Scientist: What does the starting design look like, and how does it sit?

Colleague: It is a 71-residue minibinder against a DUF6841 domain-containing protein from Mesorhizobium.

Target: MVARADVRKFFKAYEKVYNDAIADTVDPNDVADMYSAGFVSVTPAAVMVGENGQQLKAIMKKGFEAYRALGSKRMTCKDVSVTPIDQDHCVAEVSWSGDYERKDGSPVTIDFAINYLVEKRDGKLKVFGWISGDEQAEFRKHGLL

Starting binder: SEVREIFEKFLKDLSDLFRELLKNGDKFVAIAKDKTIELTPDNNDEEDIEEVAYFWQQIMFGGYGELEELQ

Modelled complex:
């Protein structure tokens, strides 16, 4: 069974990878190492299938550039709620707190949660999918855009 | 807004990246509510590339309504 403590430790490492990435000091392989060879990403609009390799690394690099431009300064893993599925799989709901700096220098903190599909493969934990998008937040964004 | 401009740049950069990856033989699959989009070197019109980039924006920044507070 995937232990809750190991999942919490994994997401603390995930947090560190994110923070290294927004500081532009991350090894792209450390980013890729958080993910399985194949993954599924789910939003209210679509289900996407992806591969962990040059494609994911390049996409993530662009994503971190955007986060830096938005003013991201720190991401904190506040909580990890684990729902076991079987010996090698679980769902982890991770509560994140993002600290940003507006263009005028004022700070803002944004809290959100993401549901991750986590597998244990060859003794390591990997994210093989995630479900993003708060239904209420998505409605507001689409109505405003 | 500056947040909108940042996301527009992300979408443009991602679309450019996908065109390059497709030239190198990569493939992408997205299953939207009303269609399946498969991008291959031989089947990749601009509207489909942009839509896959938009799905990646939603994946990366799913809570971006809250990110508008950064404006």
């Amino acid at each position: 069974m995937v232990a809750r403590a190991d999942v919490r430790k994994f997401f603390k490492a995930y947090e560190k990878v994110y923070n290294d990435a927004i500081a532009d000091t991350v090894d792209p392989n450390d980013v890729a190492d958080m993910y399985s060879a194949g993954f599924v990403s789910v939003t209210p609009a679509a289900v996407m299938v992806g591969e962990n390799g040059q494609q994911l690394k390049a996409i993530m690099k662009k994503g971190f550039e955007a986060y830096r431009a938005l003013g991201s300064k720190r991401m904190t893993c506040k909580d990890v709620s684990v729902t076991p599925i079987d010996q090698d799989h679980c769902v982890a709901e991770v509560s994140w707190s993002g600290d940003y700096e507006r263009k005028d220098g004022s700070p803002v903190t944004i809290d959100f949660a993401i549901n991750y599909l986590v597998e244990k493969r060859d003794g390591k934990l990997k994210v093989f999918g995630w479900i993003s998008g708060d239904e209420q937040a998505e409605f507001r964004k689409h109505g405003l855009l | 807004s500056e947040v909108r401009e940042i996301f527009e740049k992300f979408l443009k950069d991602l679309s450019d990246l996908f065109r390059e990856l497709l030239k190198n033989g990569d493939k992408f699959v997205a299953i939207a509510k009303d269609k399946t989009i498969e991008l291959t070197p031989d089947n990749n019109d601009e509207e489909d590339i942009e839509e896959v980039a938009y799905f990646w924006q939603q994946i990366m920044f799913g809570g971006y309504g809250e990110l508008e507070e950064l404006q």

The binder's first helix lies along the target helix spanning Gln55 to Leu70, and a binder strand pairs with the backbone of target Val47 and Val49. Its second helix covers target Met48, Tyr67 and Trp130, while its third reaches target Tyr100 and Ile110. All structures and binding effects here are computed, not measured.

Scientist: The first trial swaps F10V, L17Y and F55L into the binder. What happens?

Colleague: It ranks far lower than the start. Binder Phe10 spans target Lys62, Gly63 and Ala66, whereas valine only grazes that helix. Leu55 keeps target Met48 but loses Ala46, and Tyr17 trades target Ile59 for a hydrogen bond to Gln54. Lost hydrophobic coverage probably outweighs that bond.

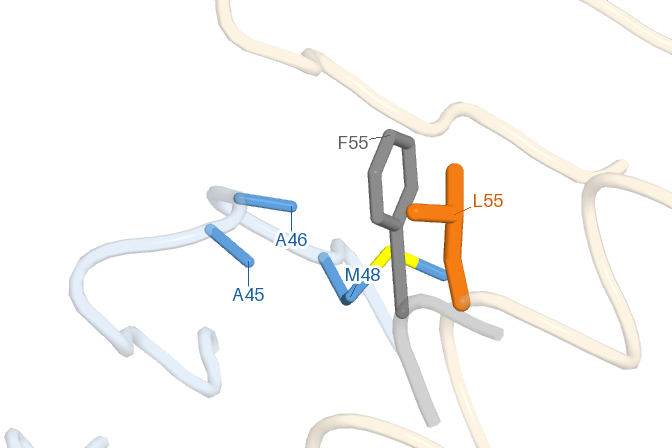
F55L beside target Ala45, Ala46 and Met48, with the old side chain gray, the new one orange and target residues blue. Each close-up shows one of several predicted models, with close polar atoms joined by dashes; the description keeps to bonds found in a majority of the models.

Scientist: What about L21Y with W56D?

Colleague: Binding is predicted to weaken sharply. Binder Trp56 rests against target Phe39, Met48 and Ile59, but aspartate retains only Met48, and a charge likely suits this oily patch poorly. Tyr21 hydrogen-bonds to the backbone of target Gln55, and the binder moves.

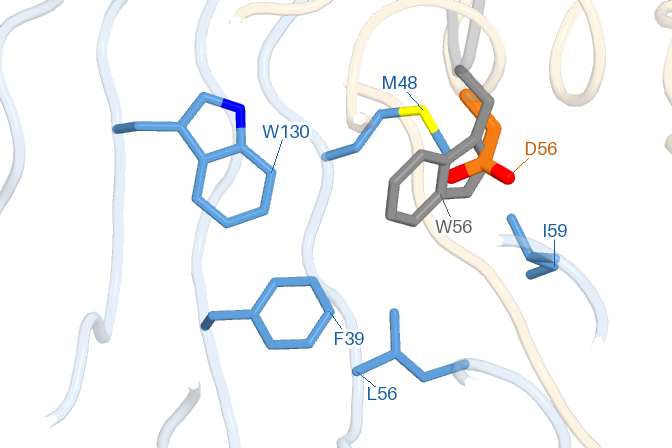
W56D with target Phe39, Met48 and Ile59.

Scientist: And G62S, G63F and E66P?

Colleague: That ranks lower, although binder Phe63 newly reaches target Tyr67, Ile114 and Tyr116. Ser62 makes only faint contacts, and Pro66 loosens the hold on target Ile110. Replacing flexible glycines and putting proline in a helix may strain the backbone.

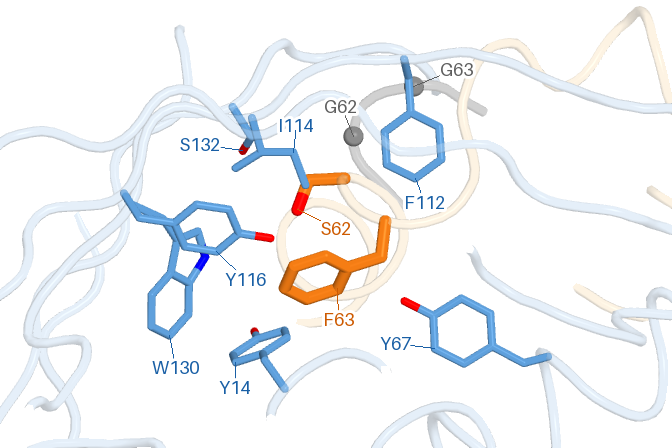
G63F and G62S near target Tyr67, Ile114 and Tyr116, with the old binder overlaid on the new pose.

Scientist: How do L14I, E66R and L70V fare?

Colleague: They are predicted to weaken binding. Binder Ile14 preserves leucine's contacts, but Arg66 leaves target Ile110, and Val70 abandons the cluster of target Leu70, Tyr100, Val108 and Ile110. The binder repositions, seemingly with its third helix less well anchored.

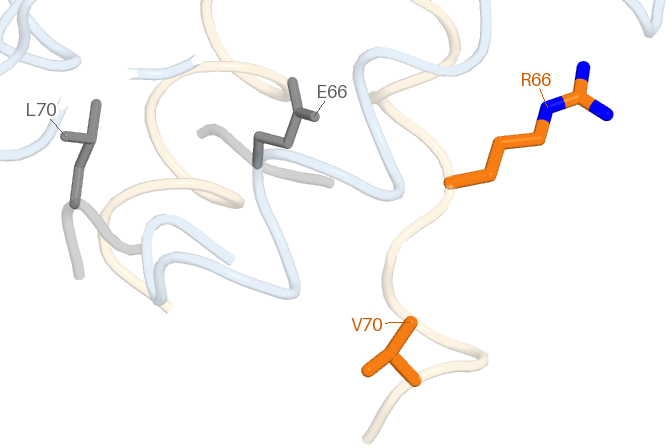
L70V and E66R, with the old binder overlaid on the new pose and no target residue close enough to draw.

Scientist: What comes of F18I and E69A?

Colleague: This pair ranks higher and becomes the current lead. Binder Ile18 gives up phenylalanine's contact with target Ile59, while Ala69 keeps the backbone hydrogen bond to target Arg102, which needs no particular side chain. The gain may arise elsewhere: the binder's strand nestles against target Met48 and Val49, and its Glu2 forms a salt bridge with target Lys103.

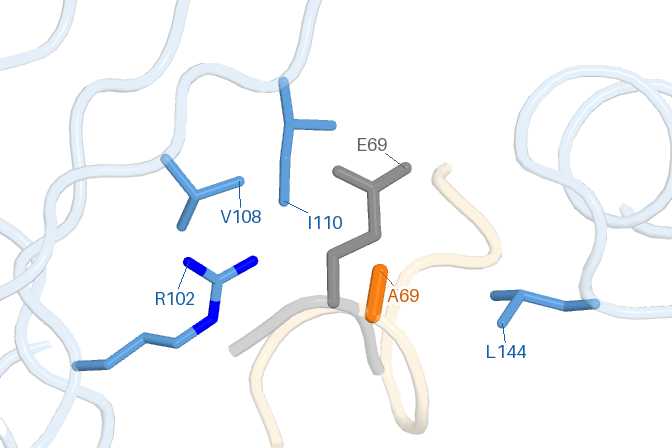
E69A near target Arg102, Val108 and Ile110.

Scientist: On that background, what do L21F and Q58G do?

Colleague: The design ranks lower. Binder Phe21 extends beyond target Gln55 to Gln54 and Ala58, but the binder shifts and its Val29 loses packing with target Val49. Position 58 makes little contact either way, though glycine may destabilize its helix.

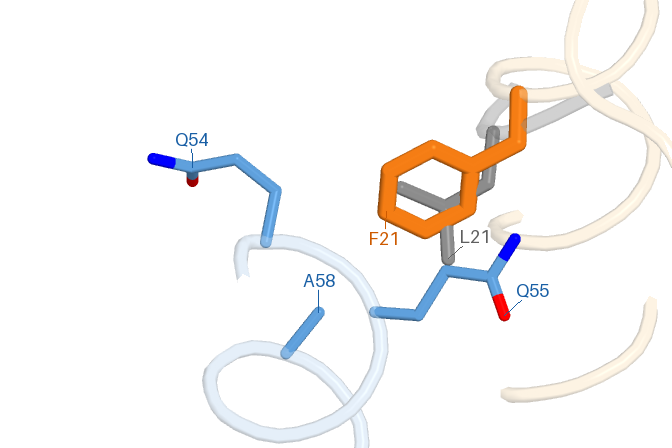
L21F against target Gln54, Gln55 and Ala58.

Scientist: Suppose we take E51K, W56I and F61M?

Colleague: Predicted binding strengthens, so all three join the current lead. Binder Ile56 loses target Phe39 but holds Met48 and Ile59, suggesting that a smaller hydrophobic residue suffices where aspartate fares badly. Met61 covers target Ala66, Tyr67 and Leu70 just as phenylalanine does, and position 51 stays off the interface. Binder Asp26 gains a hydrogen bond to target Gln55, but no single swap can claim the improvement.

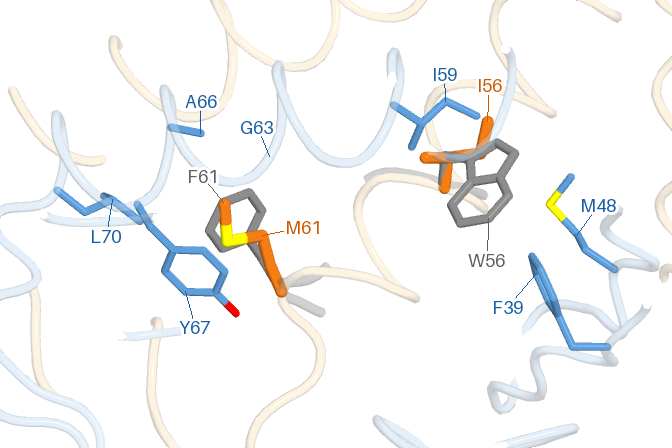
F61M and W56I among target Met48, Ile59, Ala66, Tyr67 and Leu70.

Scientist: What about I6V, L14G and K27N?

Colleague: They rank far below the current lead. Binder Val6 slides from target Leu70 toward Ala66, while Asn27 preserves the backbone bond to target Gln55. Binder Leu14 only brushes the target, yet glycine there may undermine the first helix. The binder resettles, and its Phe10 leaves target Gly63.

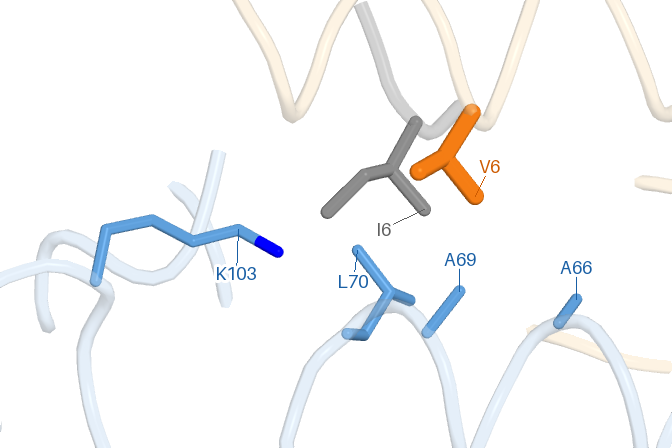
I6V near target Ala66, Ala69 and Leu70.

Scientist: And M60F, Y64E and E66I?

Colleague: These rank higher and are carried into the current lead. Binder Phe60 keeps methionine's contacts with target Ile59, Met60 and Gly63 and its backbone bond to Tyr67, and now also lies against that tyrosine. Ile66 sacrifices a hydrogen bond to target Tyr100 but stays on Ile110, and Glu64 drops only glancing contacts. A better hydrophobic fit is plausible, though the swaps aren't separated.

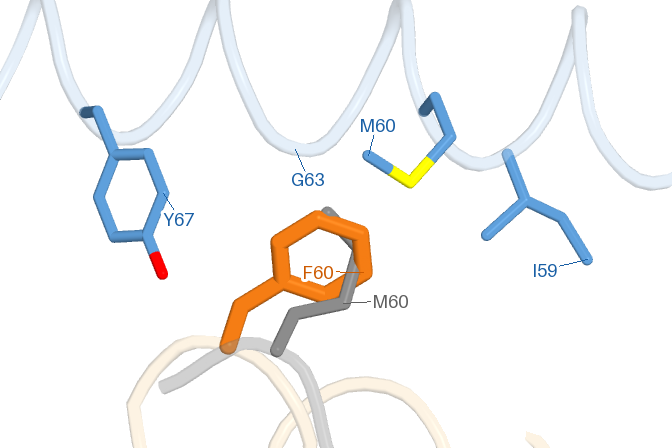
M60F with target Ile59, Met60, Gly63 and Tyr67.

Scientist: What if F10V and F55L come with L70A?

Colleague: A large loss of binding is predicted. Binder Val10 keeps only target Ala66, Leu55 loses target Met48, and Ala70 falls short of target Leu70 and Tyr100. Every helix gives up hydrophobic bulk, which probably explains why the binder shifts.

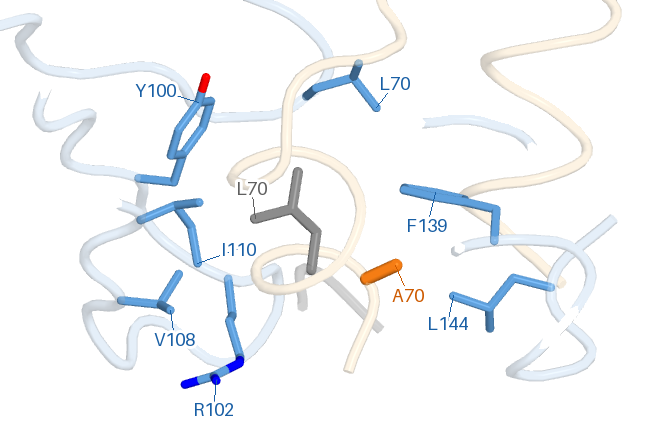
L70A near target Leu70, Tyr100 and Ile110.

Scientist: How about E5K, G62P and Q71N?

Colleague: The ranking is essentially unchanged, and the current lead stays. Binder position 5 has no lasting target contact, Pro62 just skims target Gly133, and residue 71 grazes target Arg102 in either form. Such peripheral positions appear tolerant.

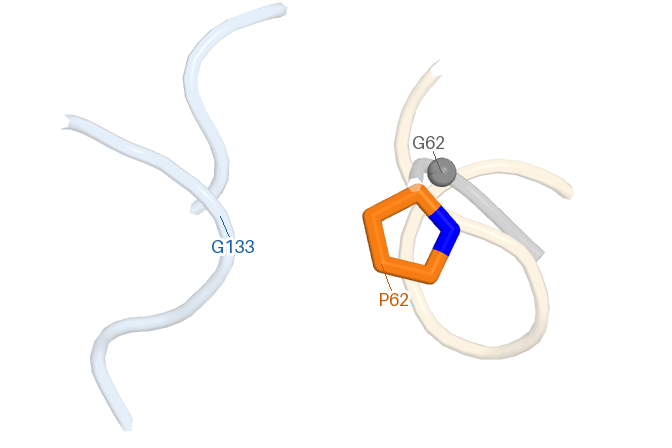
G62P beside target Gly133.

Scientist: What follows from L21F, Q57M and I59A?

Colleague: They rank lower. Binder Ile59 sits against target Ser41 and Trp130, which alanine scarcely reaches. Position 57 stays clear of the target. Phe21 again broadens its contact, but the backbone bond between binder Val29 and target Val49 disappears, so the strand pairing may suffer too.

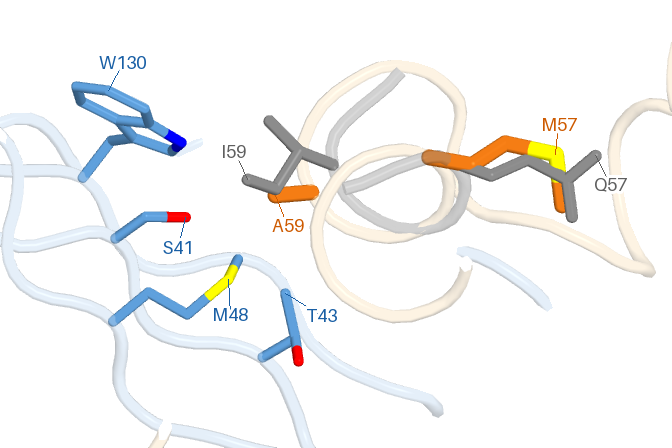
I59A and Q57M, with target Ser41, Thr43, Met48 and Trp130.

Scientist: And I59A alongside L17I and Q71N?

Colleague: Weaker binding is predicted. Binder Ile17 keeps target Ala58 and Ile59 and adds Lys62, while Asn71 loses only a faint touch. Ala59 again leaves target Trp130 poorly covered, making it the likeliest cause.

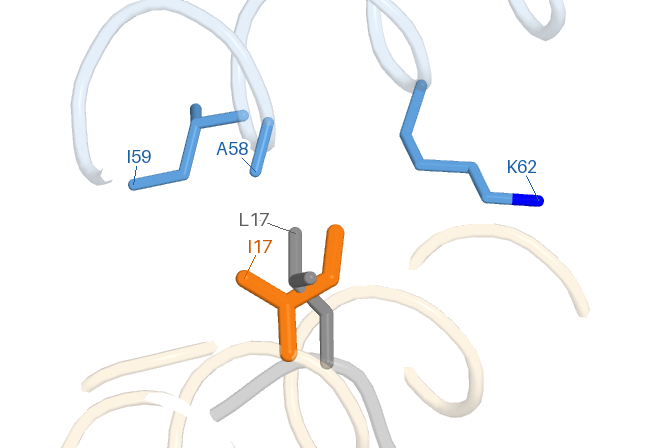
L17I against target Ala58, Ile59 and Lys62.

Scientist: What do L17F and F55E give?

Colleague: A far lower ranking. Binder Phe55 covers target Ala45, Ala46 and Met48, while glutamate keeps just Ala46 and brings charge to a nonpolar surface. Phe17 spreads to target Gln55 and Lys62, but binder residues 26 to 28 lose their hold on Gln55, perhaps crowded out by the ring.

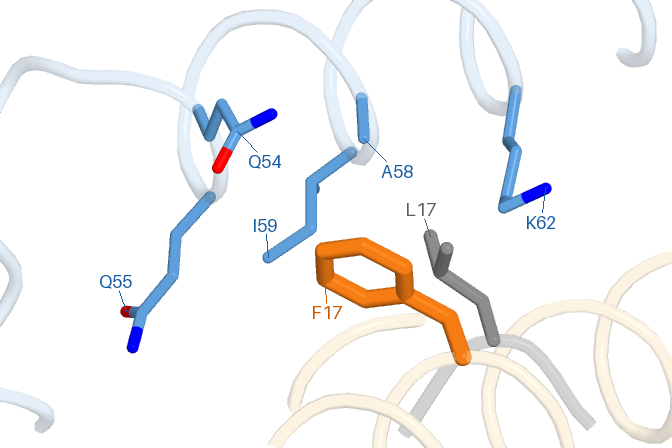
L17F with target Gln55, Ala58, Ile59 and Lys62.

Scientist: How does the design take I6E, F10I and E64R?

Colleague: It ranks lower. Binder Glu6 still meets target Ala69 and Leu70, a poor chemical match for a carboxylate. Ile10 contacts target Ala66 and Leu70 but leaves Lys62 and Gly63, where the missing side chain of glycine probably welcomes a flat ring. Arg64 merely brushes target Glu135.

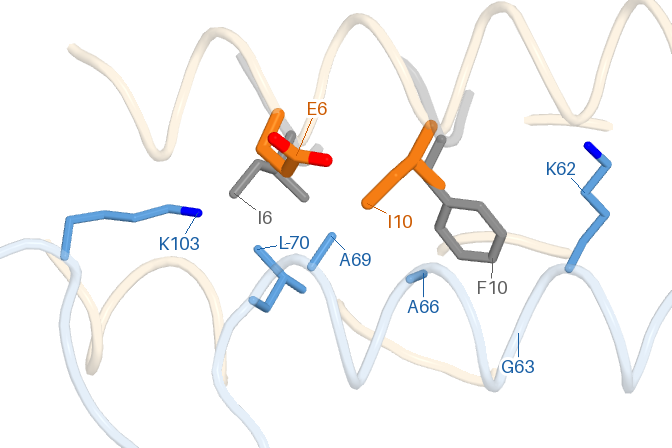
I6E and F10I along target Lys62, Gly63, Ala66, Ala69 and Leu70.

Scientist: What about A32G, F55I and I59V?

Colleague: Together they are predicted to weaken binding. Binder Ile55 loses target Ala45, Val59 keeps target Ser41 and Trp130 and adds Thr43, and position 32 remains marginal. The contacts change too little to explain much, though every swap removes bulk.

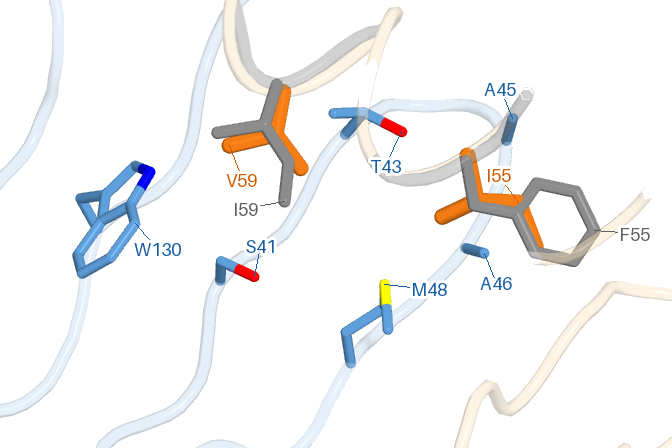
I59V and F55I near target Ser41, Ala45, Met48 and Trp130.

Scientist: And F10E, L14F and L70Q?

Colleague: This trial ranks lower. Binder Glu10 forms a salt bridge with target Lys62, and Phe14 takes over the surface around target Gly63. However, Gln70 loses target Tyr100, and binder Ile59 comes away from target Trp130. The new contacts apparently don't repay those losses.

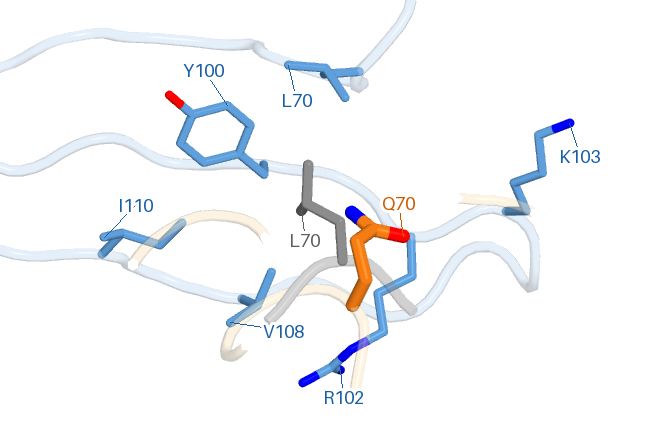
L70Q near target Leu70, Tyr100 and Arg102.

Scientist: Which design is best overall?

Colleague: The current lead, carrying F18I, E51K, W56I, M60F, F61M, Y64E, E66I and E69A. It ranks far higher than the start, with a confidently predicted interface.

Final binder: SEVREIFEKFLKDLSDLIRELLKNGDKFVAIAKDKTIELTPDNNDEEDIEKVAYFIQQIFMGGEGILEALQ

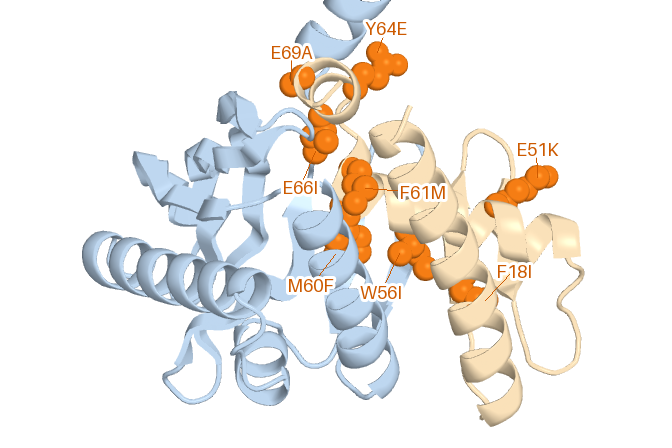
The whole final complex, with the target pale blue, the binder pale orange and side chains that differ from the start as orange spheres.

Scientist: So what does this target want from a binder?

Colleague: The predictions favor broad hydrophobic coverage, with the caveat that swaps always come in groups. On the binder, that means phenylalanine at 10 over target Gly63, at 55 over target Ala45, Ala46 and Met48, and at 60 against target Tyr67. It also means isoleucine at 59 against target Trp130 and leucine at 70 against target Tyr100.

Medium-sized nonpolar side chains suit binder positions 6, 17, 21, 56, 61 and 66. Preserve the strand pairing with target Val47 and Val49 and the hydrogen bonds to target Gln55 and Arg102.

The predictions disfavor shrinking binder residues 10, 55, 59 or 70, placing charges on the hydrophobic patches, adding rings at 17 or 21, and introducing glycine into the helices. An extra hydrogen bond or salt bridge appears to be a poor trade for that packing.